# Designing a nanobody against an AlpA family transcriptional regulator

The target, an AlpA family regulator from Ruminobacter amylophilus: MENINTGIGNIVTVNGKRYRVIFEEIKDEHLKRLLSIKEVCSIYGIPRTKIYNMIRTHAFPEGAVVKMEGRATKFNAEIVNDFFVNEY

The starting nanobody: QVKLEESGGGLVQAGGSLRLSCAASGSTSDLFYMGWFRQAPGKEREFVADISVSGGTTYYADSVKGRFTIYRDNYKNTVYLQMNSLKPEDTAVYYCNAVTDEDLIDYWGQGTQVTVSS

Computed backbone of the complex, before any changes:
């Protein structure tokens, strides 16, 4: 993130051009769009058992699978999409 | 909530056998897989074996294939890990794991120590 050099409009200069930078507070859930296993299965047409097999064998890229004890397993939408669209 | 209680760990000489047990209680009707992970000192927790609740399908880590057998008691929500031909490298805390069907929620036991002496 580049420095803001005015008190009005958060203007930055890049290659001699000026840009207005807009900052919006992003909550943690908005920094990472997370998909449920149901959504992953539906979007990519992959059976639930295959998704689980990929989790257990560490076939997903780093950061793709988000696990917290006692909570639903979630998937990083960007990482999973790049994986299934470009690499899978 | 699902509670998992492990038993059967202990000290055994290399080449020996142990059987681990894990009993599940609580809201167990939504379970998808039950199984075992292990963690040696200074290492990350690693998968050992699991079994599907509905179909009895098993999967094993390569390091234990042919030596370990996982099976389930259909009447008790209990899984067993028969560990044969134990090696010092199998020394770890073994954790029972259960995974729910809909959301893949993980539940973990407290762990049972397995120590294989040479």

The site has a helical part, including target R48, Y52 and R56, and a stretch from target K67 to T73 that is mostly loop. The binder meets the helical part with all three CDRs and framework F47, while CDR3 also runs along the loop. Numbering is sequential along each chain, with no antibody scheme.

None of these binders has been made or tested; all structures and binding effects are predictions. Each step mutates the running best, initially the starting nanobody, and is compared with it.

## Step 1. F32G, Y59F, D101R and I105L

The F32G, Y59F, D101R, I105L variant is predicted to engage the target more strongly than the starting nanobody, and it becomes the running best. In CDR1, G32 gives up packing on target R48, T49 and Y52. In CDR3, R101 only grazes R48, but binder E102 takes over the salt bridge. F59 and L105 keep their predecessors' contacts. Binder L104 gains target Y52, and framework W108 leaves target E69. These mixed changes do not identify which mutation helps.

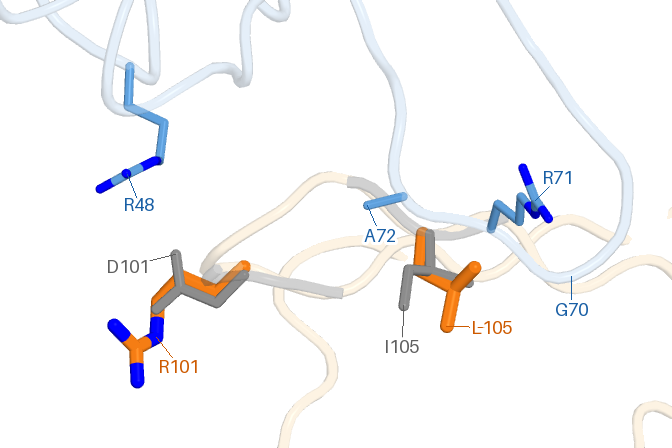
I105L and D101R beside target R48 and G70 to A72, with old side chains gray, new ones orange and target residues blue. Throughout, dashed lines are the polar contacts of just the one model drawn; only those that persist from model to model count as bonds in the text.

## Step 2. Y33R, V99A, R101Y and D103R

Together, Y33R, V99A, R101Y and D103R are a large predicted loss for binding, and no reliable pose emerges. Binder Y33 and V99 both rest on target Y52 in the running best. Disturbing both while adding arginines near a basic surface may be responsible.

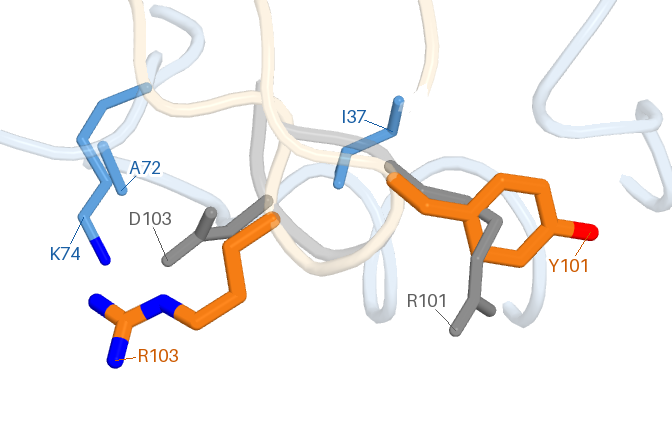
D103R and R101Y, overlaid on the earlier design's pose, with target I37, A72 and K74.

## Step 3. L105I

With L105I, computed engagement improves, and the mutation is kept. Both residues pack on target G70, R71 and A72, so the contacts do not explain the gain. The β-branched isoleucine may favor an extended CDR3 backbone along this loop.

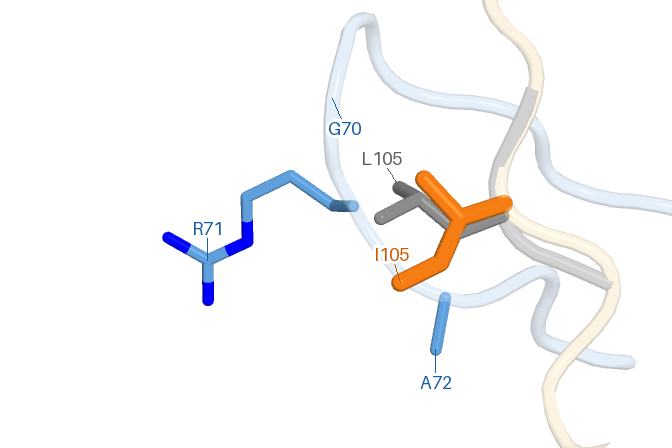
L105I with target G70, R71 and A72.

## Step 4. E102S and D106T

The complex bearing E102S and D106T is predicted to be far looser, with no dependable binding arrangement. In the running best, binder E102 forms a salt bridge with target R48, and D106 with target K67. Neutral hydroxyl side chains can replace neither, a plausible cause.

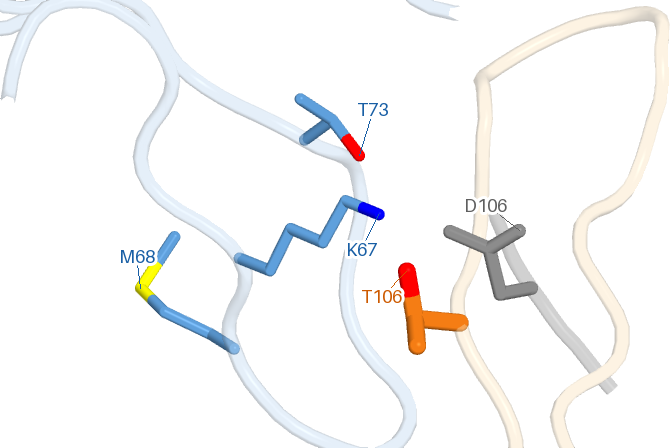
D106T with target K67, M68 and T73.

## Step 5. F59Y, E102Y, D103Y and L104W

In the model, F59Y, E102Y, D103Y and L104W appear to compromise binding severely, leaving the pose uncertain. Three consecutive large aromatics replace a CDR3 segment that hydrogen-bonds to target R48 and T73 and packs on I37 and Y52. Crowding and lost negative charge are both possible reasons.

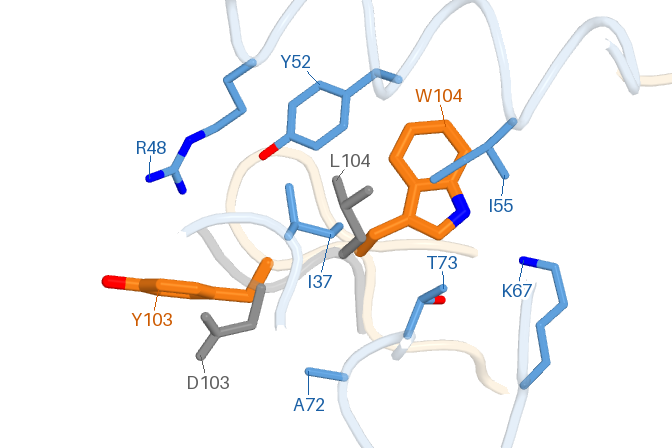
L104W and D103Y with target I37, R48, Y52, I55, K67, A72 and T73.

## Step 6. D50E

The D50E variant is predicted to engage the target far less strongly than the running best, and it cannot be placed with confidence. Binder D50, in CDR2, hydrogen-bonds to target Y52 and forms a salt bridge with R56. Glutamate keeps the charge but adds a methylene, which suggests that the carboxylate's exact position matters.

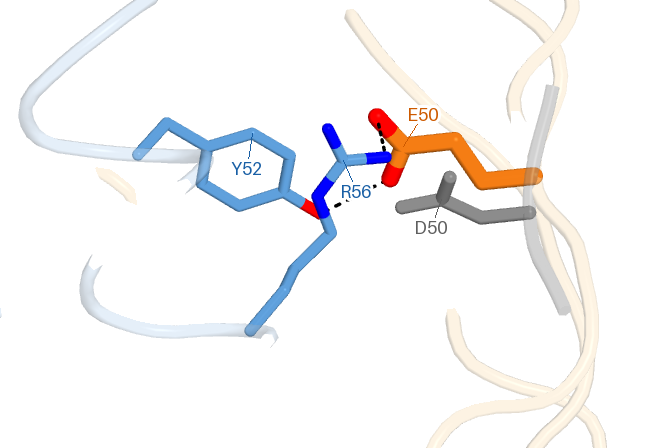
D50E with target Y52 and R56.

## Step 7. G32F

G32F is a predicted gain for binding and is carried forward. Where glycine makes no lasting contact, the restored ring covers target R48, T49 and Y52, which probably accounts for the gain. Binder R101 now packs on R48 and makes a backbone hydrogen bond to it, although the E102 salt bridge and the L104 contact with Y52 disappear. Of the step 1 mutations, only Y59F and D101R remain: an improved combination can contain unhelpful passengers.

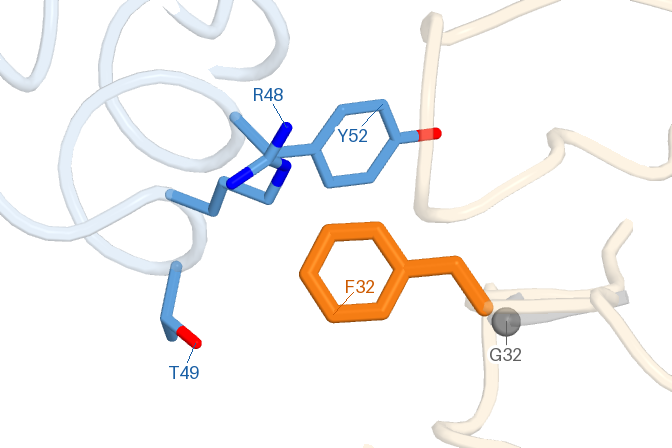
G32F with target R48, T49 and Y52.

## Step 8. V99I and L104F

With V99I and L104F, modelled engagement rises, and both enter the running best. I99 packs on target Y52, as valine does. L104 packs only on target I37, whereas F104 also reaches R48, I51, Y52 and I55 and adds a hydrogen bond between its backbone and that of T73. Filling this largely hydrophobic pocket is an attractive explanation, although I99 may contribute.

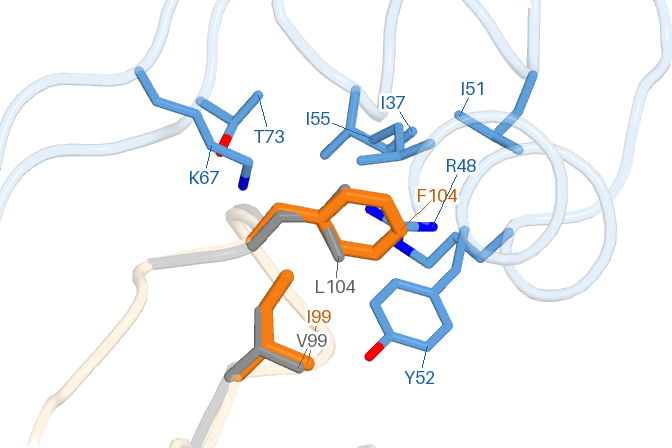
L104F and V99I with target I37, R48, I51, Y52, I55, K67 and T73.

## Step 9. E102R and D106L

The complex bearing E102R and D106L is expected to be much looser. R102 keeps the backbone hydrogen bond to target R48 but brings a like charge near it. L106 packs on target K67 and bonds to the G70 backbone, but forms no salt bridge. Binder D103 also loses target A72. As in step 4, removing both acids seems costly.

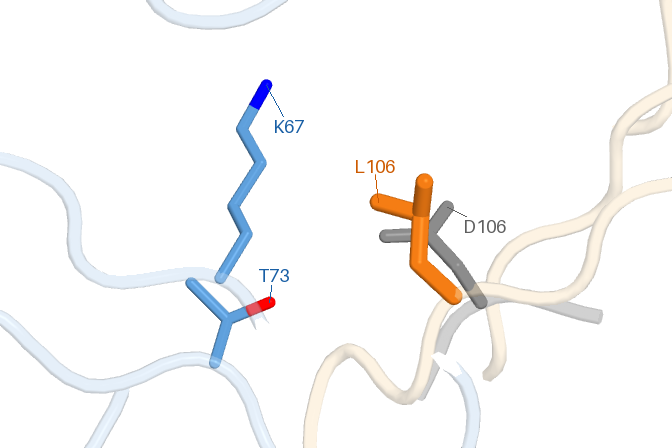
D106L with target K67 and T73.

## Step 10. D50G

By calculation, D50G appears to weaken binding greatly. Glycine hardly meets target Y52 and loses both the hydrogen bond to it and the salt bridge with R56. Binder Y33 and F59 pick up new contacts, but F104 loses its bond to the target T73 backbone. With step 6, this points to a need for both aspartate's charge and its length.

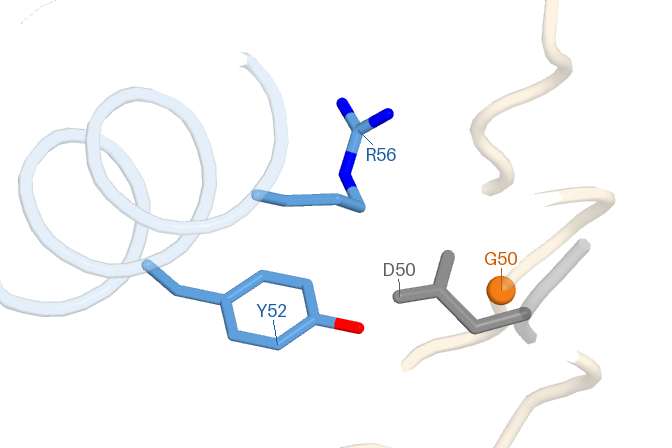
D50G with target Y52 and R56.

## Step 11. D103P and F104D

The D103P, F104D variant is predicted to bind far less strongly, and no trustworthy pose is found. Both original residues hydrogen-bond with the target T73 backbone. Proline lacks an amide hydrogen, and aspartate would put a charge in the hydrophobic pocket, so either could be responsible.

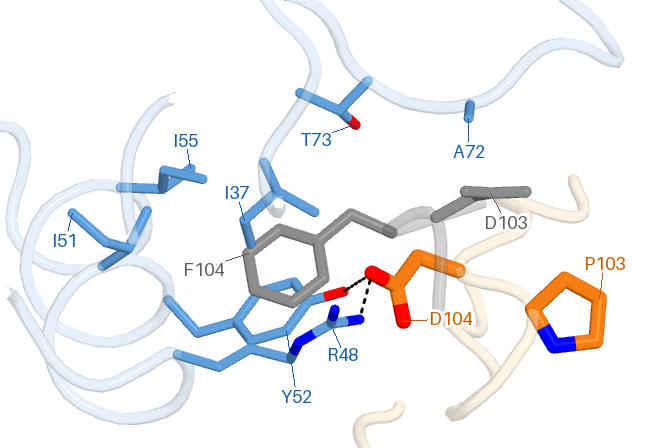
F104D and D103P with target I37, R48, I51, Y52, I55, A72 and T73.

## Step 12. F59L

F59L is a predicted loss for binding. In CDR2, leucine still packs on target R56 but no longer on T57. Binder F47 also leaves R56, while Y33 gains contact with it. A flat ring probably covers this part of the helix better than a smaller, branched side chain.

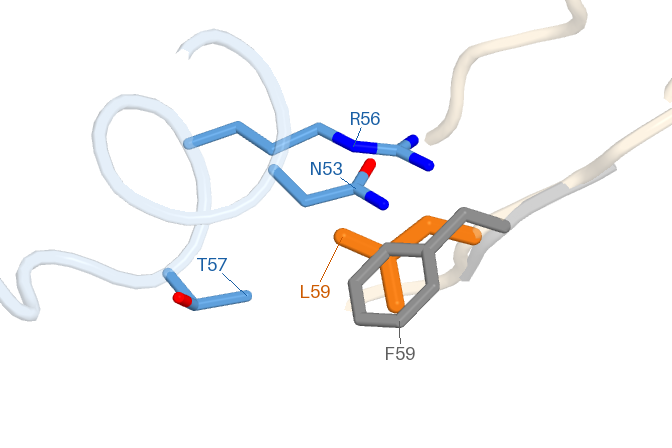
F59L with target N53, R56 and T57.

## Step 13. R101P

With R101P, computed engagement falls sharply. Proline scarcely contacts target R48, and the backbone hydrogen bond is gone. Binder F32 also loses R48, and F104 loses its bond to the target T73 backbone. The spread of these effects suggests that proline distorts CDR3.

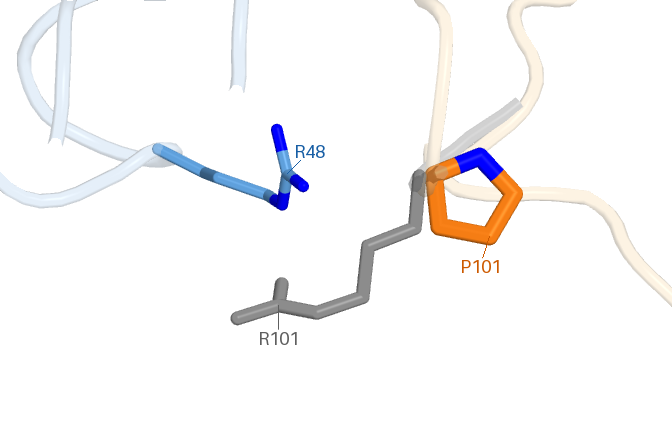
R101P with target R48.

## Step 14. Y33A

The complex bearing Y33A is predicted to be far looser. Alanine still touches target Y52, yet binder F32 and R101 stop packing on target R48, and F104 loses its bond to the T73 backbone. The tyrosine may therefore brace the surrounding interface as well as contacting the target.

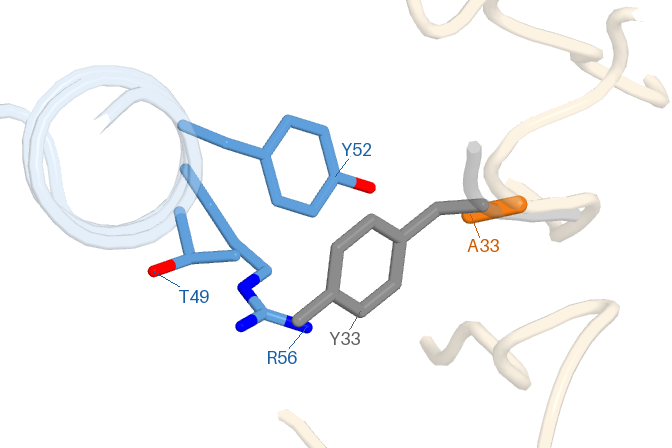
Y33A with target T49, Y52 and R56.

## Step 15. Y33F, F59Y, R101E and D106E

In the model, Y33F, F59Y, R101E and D106E together appear to reduce binding. F33 still packs on target Y52, and E106 keeps the salt bridge with K67 while bonding to the G70 backbone. Y59 loses target T57, and E101 stops packing on R48 but keeps its backbone hydrogen bond. The cost cannot be assigned to one mutation.

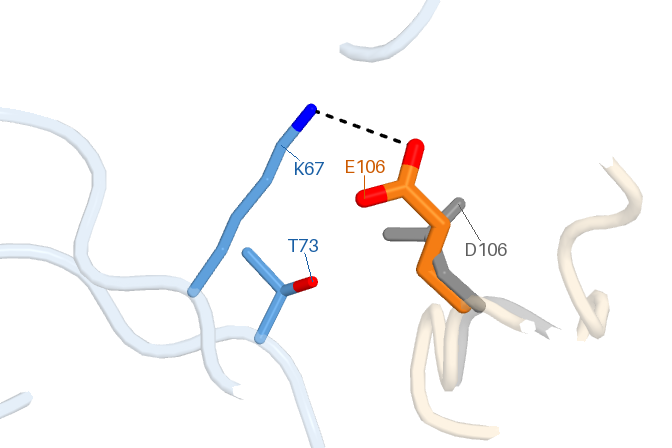
D106E with target K67 and T73.

## Step 16. F104V

The F104V variant is predicted to engage the target far more weakly, with no well-defined pose. Valine is hydrophobic but probably too short to span the pocket between target I37 and I55. Leucine supports a pose in earlier designs, so size seems to matter here.

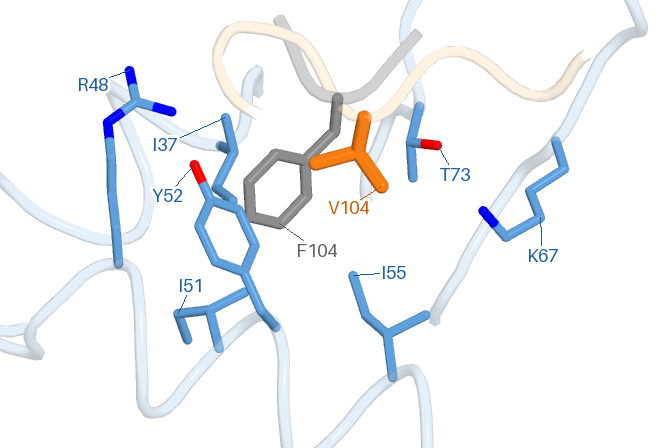
F104V with target I37, R48, I51, Y52, I55, K67 and T73.

## Step 17. Y33L

Y33L is a large predicted loss for binding, and the binder's placement becomes uncertain. Leucine retains much of the hydrophobic bulk that tyrosine sets against target Y52. Since neither it nor alanine substitutes, the ring's shape, and possibly its hydroxyl, seems important.

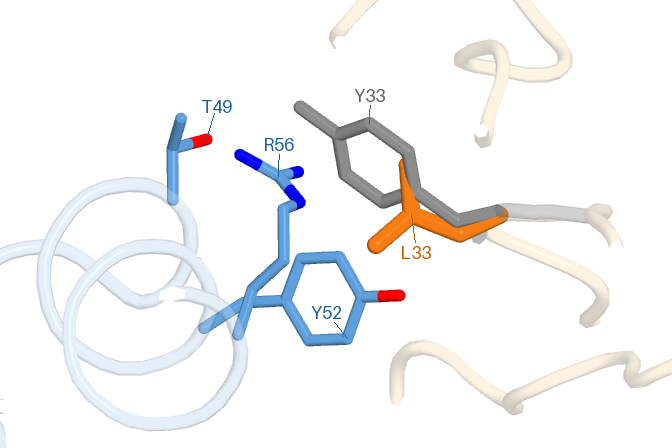
Y33L, overlaid on the earlier design's pose, with target T49, Y52 and R56.

## Step 18. Y33F, F59Y, I99V and R101S

With Y33F, F59Y, I99V and R101S, modelled engagement drops steeply. F33 and V99 still pack on target Y52, but Y59 again loses T57. S101 keeps only its backbone hydrogen bond to target R48, and binder F104 loses its bond to the T73 backbone. Several small losses of packing may be adding up.

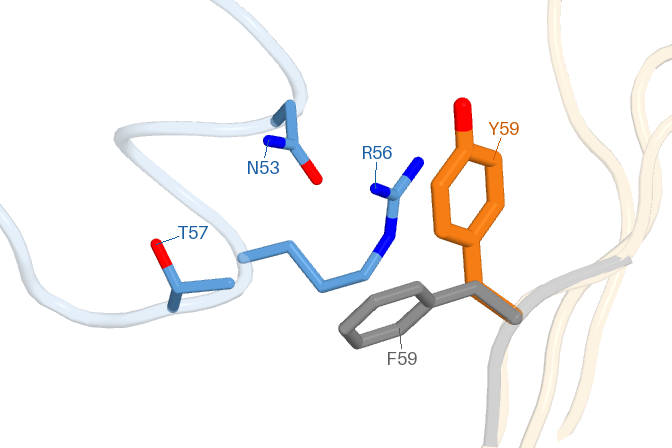
F59Y with target N53, R56 and T57.

## Step 19. R101E

The complex bearing R101E is predicted to be about as tight as the running best, which stays unchanged. Glutamate loses the packing on target R48 but keeps the backbone hydrogen bond. Since charge reversal is tolerated and proline is not, the backbone probably matters most here. The loss in step 15 therefore likely involves the other mutations.

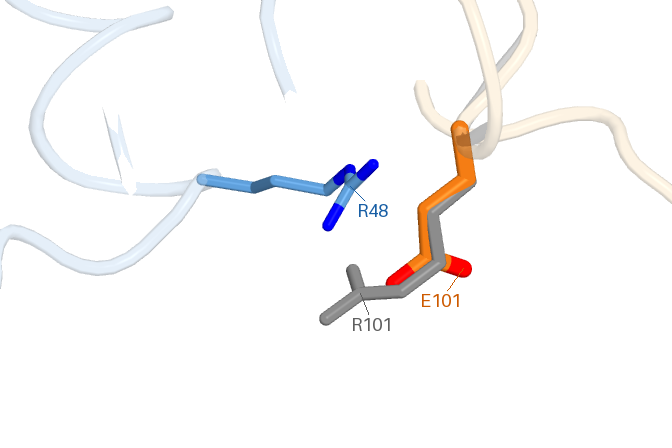
R101E with target R48.

## What the target wants from a binder

The best design comes from step 8 and differs from the start by Y59F, V99I, D101R and L104F. It is predicted to bind far better than the start, with a confidently modelled interface.

Its sequence: QVKLEESGGGLVQAGGSLRLSCAASGSTSDLFYMGWFRQAPGKEREFVADISVSGGTTFYADSVKGRFTIYRDNYKNTVYLQMNSLKPEDTAVYYCNAITREDFIDYWGQGTQVTVSS

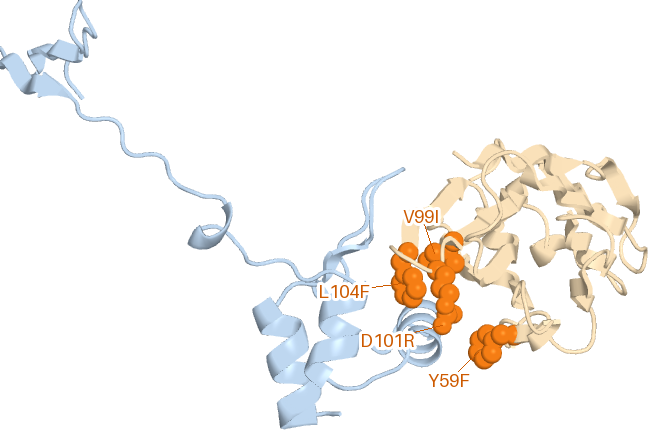
The whole final complex, with the target pale blue, the binder pale orange and side chains that differ from the start as orange spheres.

On the helical part of the site, the predictions favor surrounding target Y52 with binder F32, Y33, I99 and F104. Position 104 wants a large hydrophobic side chain, with phenylalanine the best of those tried. Position 50 wants aspartate to link target Y52 and R56, and position 59 favors phenylalanine against R56 and T57.

Along CDR3, the predictions favor preserving backbone hydrogen bonds from binder 101 and 102 to target R48, and from 103 and 104 to T73. Position 101 accepts arginine or glutamate, while isoleucine at 105 suits the target loop better than leucine. An acid at 106 pairs with target K67, although its contribution is never isolated.

The changes to avoid, by prediction, are glycine at 32, alanine or leucine at 33, glycine or glutamate at 50, leucine at 59, proline at 101, valine at 104, and removing the acids at 102 and 106 together.